Side-chain changes in a nanobody against an HPr family phosphocarrier protein

The site on this target, an HPr family phosphocarrier protein from unclassified Oscillospiraceae, mixes exposed aliphatic side chains on helices with polar and charged groups nearby. A binder has to cover the greasy surface without leaving those polar groups buried and unpaired.

Target sequence: MEMKIRLATVQDAAMFVTKMENIAGDADLKLGSRTVDAKSLIGVLQLGVGQETVLDIHSDQEGERMKDVLKAYIV

Starting nanobody: QVQLVESGGGLVQAGGSLRLSCAASGYSLSDYFVGWYRQAPGKERELVAGIFVDIGRAYYADSVKGRFTISRDNAKNTVYLQMNSLKPEDTAVYYCAAYPIYANAPPYWGQGTQVTVSS

Co-folded model of the target and the binder:
């Protein structure tokens, strides 16, 4: 399941990763051709902050559950 | 206005060590996340280590875990990268960058320091 998100600050990125660590399965954060592990703060910060990115939660069940959890970041 | 100056780069043999410094002037780094990035010719810039300066919490890319250690000295307003067990693959220009933790603002960047690891 894919959704568009924006992490405006480093604090937002750190909180996002904390929430993502609780999902089962893999998740990726994408910016153009770059893909990083959405469960890794160093990975997420590779892309920087402030940009619209695509979050891909590999399990559609986990993705649906996380829509409310991540609503502050969804664009 | 924050200015960042990297130092400590140079030529070293594989297996050797270097310590990089990122000294800030103009403002305290306490509300910043400081990252060490590297960029080899023809490659994308890569974040290898970062630290939340106030609390001292550090993070590392898998490629450098166990070999690199990031630290800070708040009295000197400086962040360090200790690089041990260096490999030719670590050859790059190393940059420090300071990201405001709580603000939606661009980071400050240093000008970079060259690290060359010979085999």
């Amino acid at each position: 399941m894919e959704m568009k998100i924006r992490l405006a600050t480093v604090q937002d990125a750190a909180m996002f990763v904390t929430k993502m660590e609780n999902i089962a399965g893999d998740a990726d954060l994408k910016l153009g051709s770059r893909t990083v592990d959405a469960k890794s703060l160093i990975g997420v910060l590779q892309l920087g902050v402030g940009q619209e990115t695509v979050l891909d939660i590999h399990s559609d069940q986990e993705g649906e559950r996380m829509k409310d959890v991540l609503k502050a970041y969804i664009v | 206005q924050v200015q960042l100056v990297e130092s400590g780069g140079g030529l070293v043999q594989a297996g050797g060590s270097l310590r990089l410094s990122c000294a800030a002037s103009g403002y305290s780094l306490s509300d910043y996340f400081v990252g060490w990035y590297r960029q080899a010719p023809g490659k994308e810039r890569e974040l290898v280590a970062g630290i939340f300066v106030d609390i001292g919490r550090a993070y590392y890319a898998d490629s450098v875990k166990g070999r690199f250690t990031i630290s800070r000295d708040n009295a000197k307003n400086t962040v360090y990268l200790q690089m041990n067990s260096l490999k030719p693959e670590d050859t790059a220009v190393y940059y420090c960058a300071a990201y405001p933790i709580y603000a939606n603002a661009p980071p400050y960047w240093g000008q970079g320091t060259q690290v060359t690891v010979s085999s």

Residues are numbered sequentially along each chain, without an antibody numbering scheme. All structures and binding changes here are computed by a structure prediction model, and none is measured.

In the starting complex, binder residues F33 (CDR1), L47 (framework), F52 and Y59 (both CDR2) cover the target's helical residues V10, L41, I42 and L45. L47 also forms a backbone hydrogen bond to target Q46. In CDR3, Y99 rests on target V10, I101 and Y102 on Q11, and N104 on A8. Each variant carries mutations in the binder and is compared with the reference, the best design up to that point.

Variant 1. The model says that Y to P at position 59, with Y to T at position 102, weakens the interface. P59 still lies against target L41 and I42, T102 still meets Q11, and binder I101 even gains a backbone hydrogen bond with target V10. The contacts do not explain the decline, although both new side chains offer less surface than tyrosine.

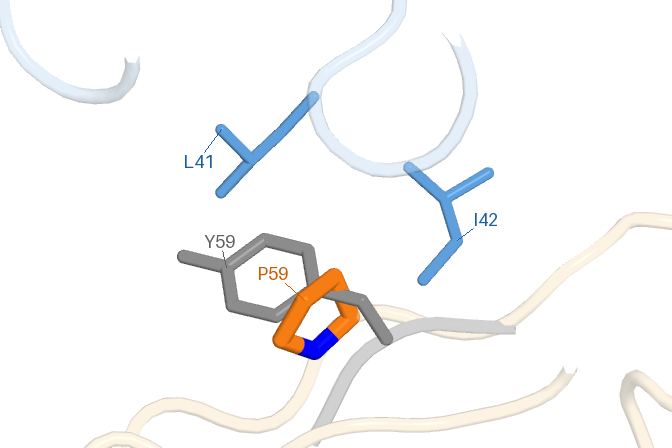
Y to P at position 59 beside target L41 and I42, with the old side chain gray, the new one orange and target residues blue. The close-ups each come from a single predicted structure, whose polar contacts are dashed; the text counts only contacts that most of the models share.

Variant 2. According to the prediction, the variant with Y to I at position 59 and Y to E at position 102 binds far worse than the reference. The tyrosines cover target L41, I42 and Q11, but their replacements yield no reliable complex. Either the branched isoleucine or the new charge could be responsible.

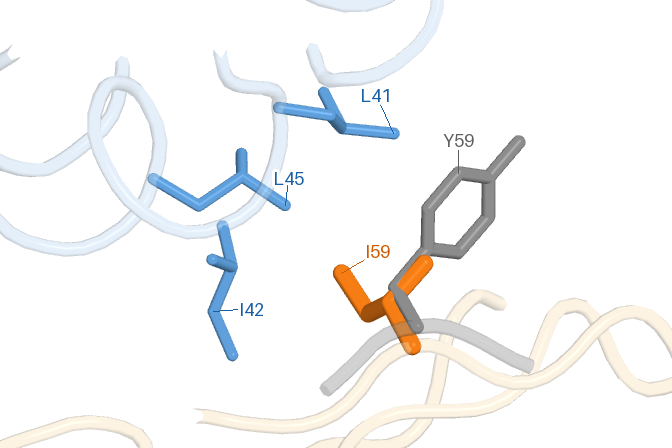
Y to I at position 59, with target L41, I42 and L45.

Variant 3. Combining I to S at position 101 with Y to E at position 102 strongly disfavors predicted binding. The backbone hydrogen bond between residue 101 and target Q11 disappears. S101 only grazes target T9 and Q11, and E102 only T9. Binder F52 picks up target A14, but the polar pair appears to loosen the hold of CDR3.

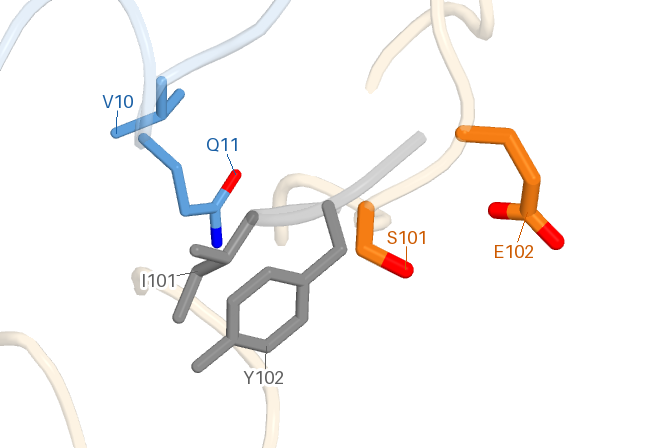
I to S at position 101 and Y to E at position 102, near target V10 and Q11.

Variant 4. For F to K at position 33, predicted binding is sharply down. The phenyl ring sits against target V10 and L45, and with lysine the model cannot place the binder with confidence. A likely reason is that these hydrocarbon side chains offer no partner for a buried charge.

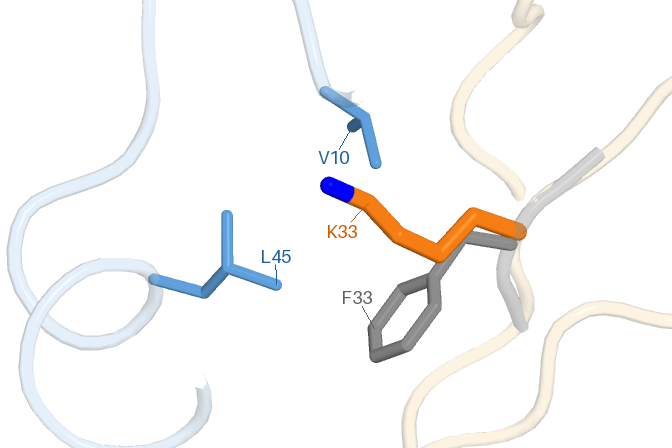
F to K at position 33, overlaid on the earlier design's pose, with target V10 and L45.

Variant 5. The variant with N to E at position 104 is predicted to be a stronger binder than the reference. Glutamate keeps the contact with target A8 and adds a salt bridge to R6, on a target loop. Its extra length and negative charge plausibly account for the gain. This variant becomes the reference.

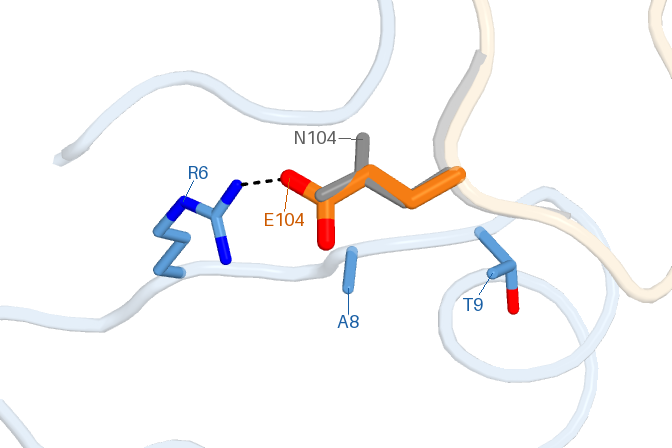
N to E at position 104, with target R6, A8 and T9.

Variant 6. In the model, Y to W at position 59 greatly weakens the interface. Tyrosine packs against target L41 and I42, whereas tryptophan gives no dependable binding pose. The indole is hydrophobic enough for these neighbors, so its bulk is the more probable difficulty.

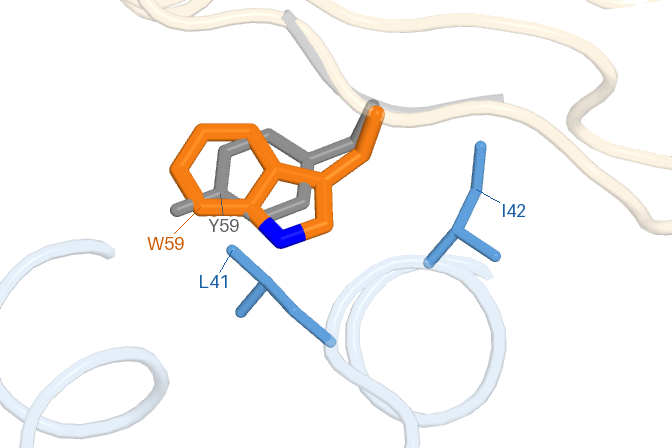
Y to W at position 59, with target L41 and I42.

Variant 7. The prediction has the variant with F to S at position 52 binding far worse than the reference. F52 spans target V10 and L41, and no convincing complex forms with serine. A small hydroxyl side chain would presumably leave that nonpolar surface uncovered.

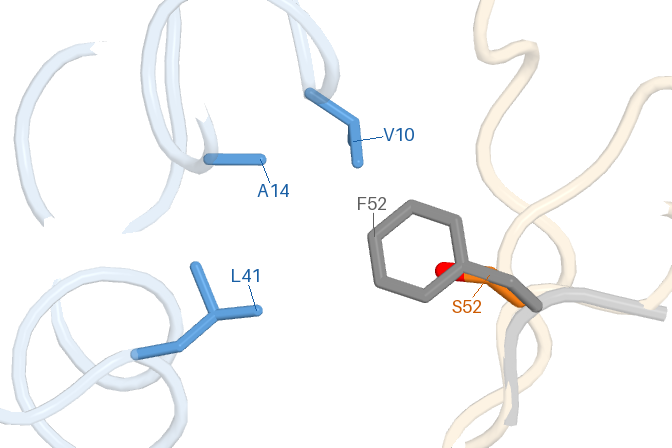
F to S at position 52, overlaid on the earlier design's pose, with target V10, A14 and L41.

Variant 8. E to Y at position 104, in CDR3, disfavors binding in the model. The ring settles against target V49 and G50, giving up both A8 and the salt bridge to R6. The new packing seems to be worth less than the charge pair, and E104 stays.

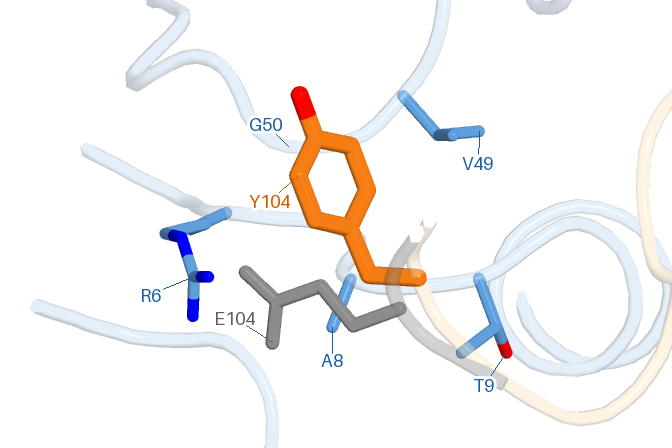
E to Y at position 104, among target R6, A8, T9, V49 and G50.

Variant 9. With Y to I at position 102 and E to I at position 104, computed binding is down. I104 still touches target A8 but cannot pair with R6, while I102 merely brushes T9 and Q11 in place of the tyrosine's packing on Q11. Both losses may contribute.

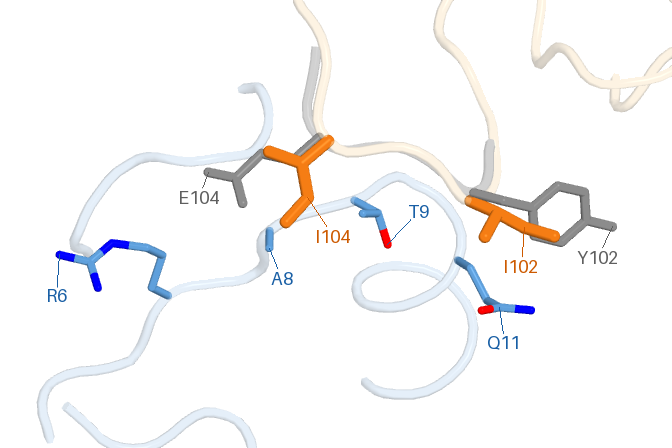
Y to I at position 102 and E to I at position 104, with target R6, A8, T9 and Q11.

Variant 10. The variant with F to N at position 33 and Y to R at position 59 is expected to be a much weaker binder than the reference. The original rings cover target V10, L45, L41 and I42, and without them the pose is uncertain. An amide and a cation both seem ill suited to this patch, though their effects cannot be separated.

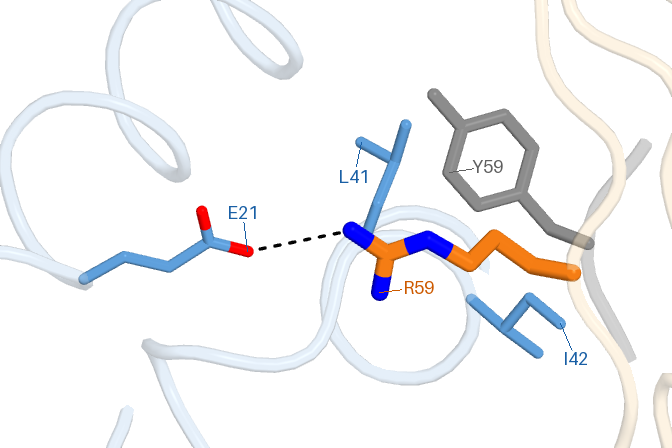
Y to R at position 59, with target E21, L41 and I42.

Variant 11. The model says that Y to P at position 102 severely weakens the interface. The tyrosine lies along target Q11, and the proline variant has no trustworthy pose. Besides removing the aromatic ring, proline restricts the backbone, which may disturb the neighboring hydrogen bond between binder I101 and target Q11.

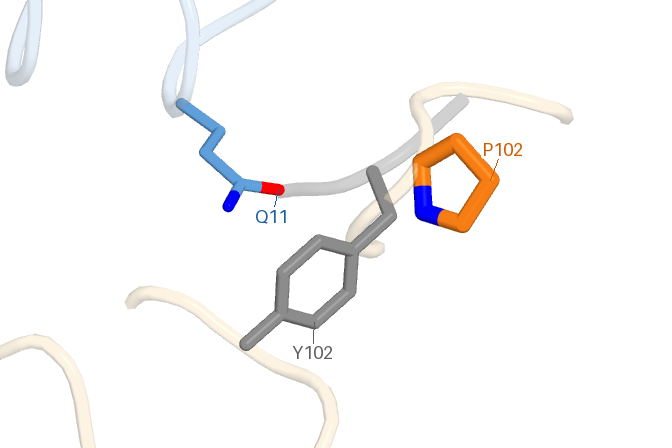
Y to P at position 102, beside target Q11.

Variant 12. According to the prediction, the variant with P to R at position 100 and I to V at position 101 binds better than the reference. R100, like the proline, hardly reaches target V10, and V101 keeps the packing and backbone hydrogen bond with Q11. These contacts leave the gain unexplained, and neither mutation can be credited alone. Both enter the reference.

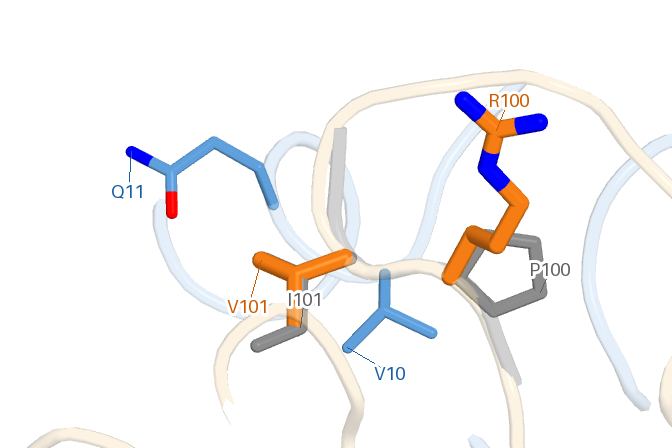
P to R at position 100 and I to V at position 101, near target V10 and Q11.

Variant 13. G to E at position 50 and F to W at position 52, both in CDR2, heavily disfavor predicted binding. Binder G50 lies just within reach of target I42, and F52 rests on V10 and L41. The variant has no well-defined pose, perhaps because the added bulk crowds the helices or because the carboxylate faces nonpolar surface.

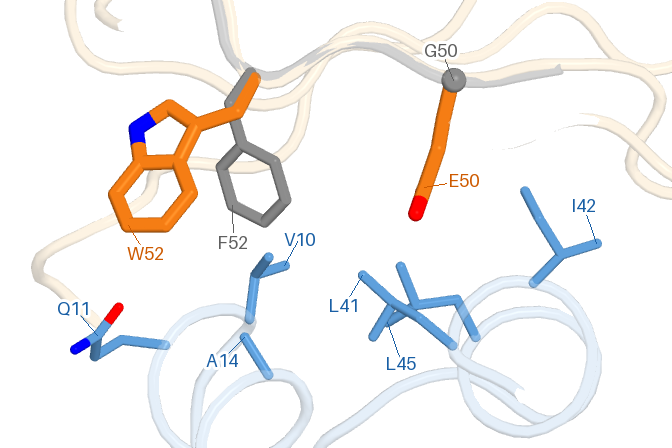
G to E at position 50 and F to W at position 52, overlaid on the earlier design's pose, with target V10, L41, I42 and L45.

Variant 14. For Y to S at position 99 with E to R at position 104, the model's call is that binding is steeply down. S99 keeps only a trace of the contact with target V10. R104 loses the salt bridge and skims target A8, T9 and G50, possibly repelled by R6. Binder R45 also loses a backbone hydrogen bond to target Q46. No single loss can be assigned the whole effect.

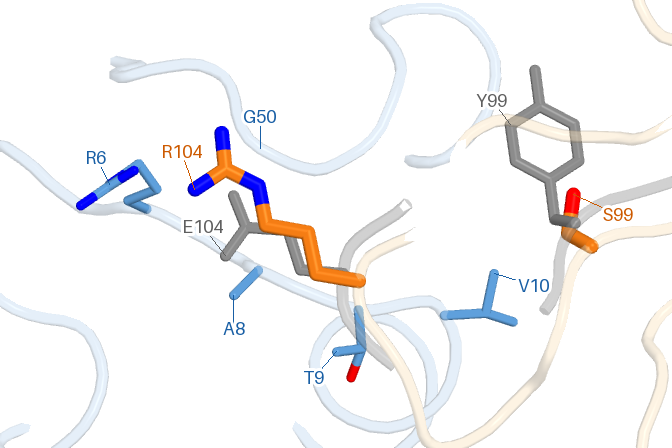
Y to S at position 99 and E to R at position 104, with target R6, A8, T9, V10 and G50.

Variant 15. The variant with F to L at position 52 is modelled as a far weaker binder than the reference. Leucine loses target L41 and scarcely meets V10. Together with the serine result, this suggests that the position needs the reach and flat face of the phenyl ring, beyond simple hydrophobicity.

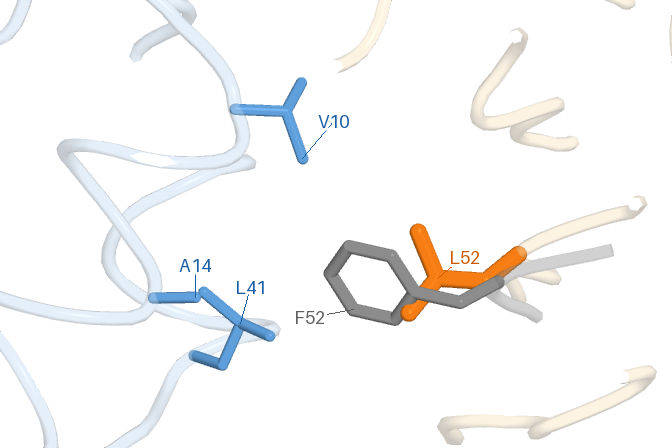
F to L at position 52, with target V10, A14 and L41.

Variant 16. In the model, Y to Q at position 99 leaves the interface about as strong as before. Glutamine packs against target V10 as tyrosine does, probably through its methylene groups, so an aromatic ring appears unnecessary here. The reference keeps Y99.

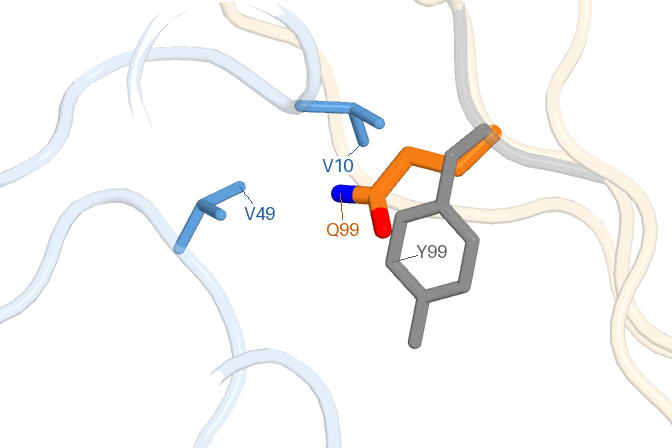
Y to Q at position 99, with target V10 and V49.

Variant 17. The prediction has the variant with V to L at position 101 and Y to T at position 102 binding worse than the reference. L101 keeps the backbone hydrogen bond with target Q11, adds one to T9, and shifts its packing from Q11 to V10. T102 still meets Q11. The contacts give no clear cause, but variant 1 also carries T102 and also declines, which casts some suspicion on losing the tyrosine.

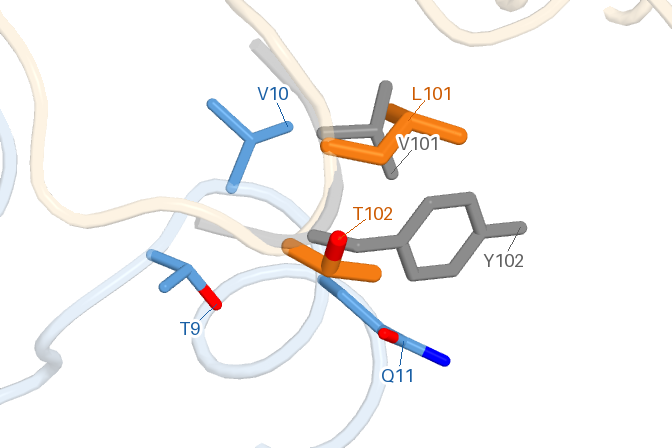
V to L at position 101 and Y to T at position 102, with target T9, V10 and Q11.

Variant 18. Y to L at position 59, together with Y to Q at position 99, favors predicted binding. L59 keeps target L41 and I42, and Q99 keeps V10. Binder L47 gains packing against target Q46, while binder R45 loses its backbone hydrogen bond to that residue. Since Q99 alone is neutral in variant 16, the gain probably comes from leucine fitting the aliphatic helix surface, although a joint effect is possible. Both mutations are retained.

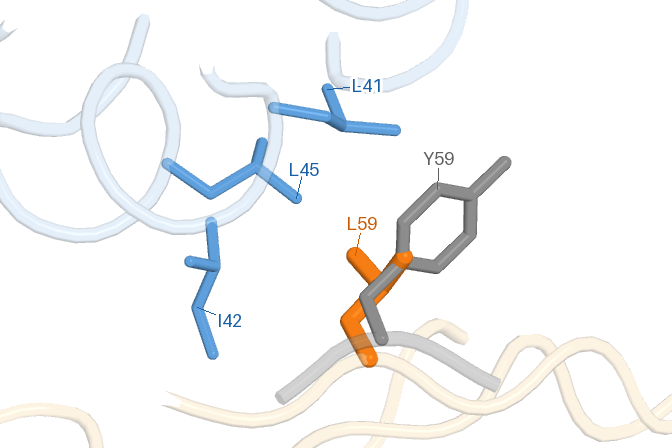
Y to L at position 59, with target L41, I42 and L45.

Variant 18 is the best design overall. It differs from the start by L59, Q99, R100, V101 and E104, has a confidently modelled interface, and is predicted to bind far better than the starting nanobody.

Final nanobody: QVQLVESGGGLVQAGGSLRLSCAASGYSLSDYFVGWYRQAPGKERELVAGIFVDIGRALYADSVKGRFTISRDNAKNTVYLQMNSLKPEDTAVYYCAAQRVYAEAPPYWGQGTQVTVSS

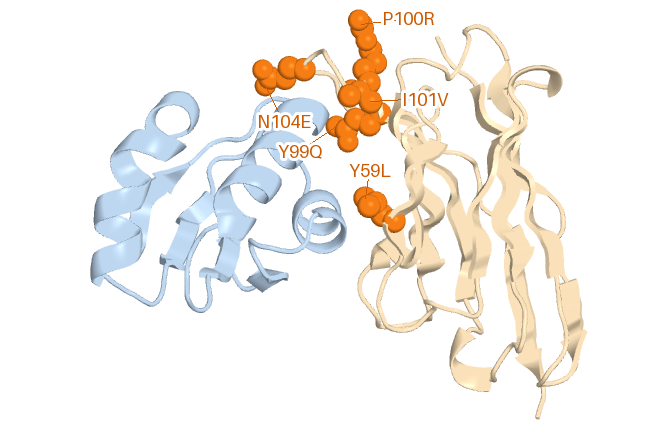
The whole final complex, with the target pale blue, the binder pale orange and the side chains that differ from the start as orange spheres.

The predictions favor a closely fitted nonpolar cover for target V10, L41, I42 and L45. Phenylalanine supplies it at binder positions 33 and 52, and leucine at 59. L47, which is never varied, completes the cover and hydrogen bonds to target Q46. In CDR3, the favored arrangement has valine at 101 with its backbone bonded to target Q11, tyrosine at 102 against that same residue, and glutamate at 104 paired with target R6. Position 99 accepts tyrosine or glutamine against target V10, and arginine at 100 is supported only in combination with V101.

The predictions argue against charged or small polar residues facing the hydrophobic patch, shrinking F52, tryptophan at 59, proline at 102, and giving up the negative charge at 104.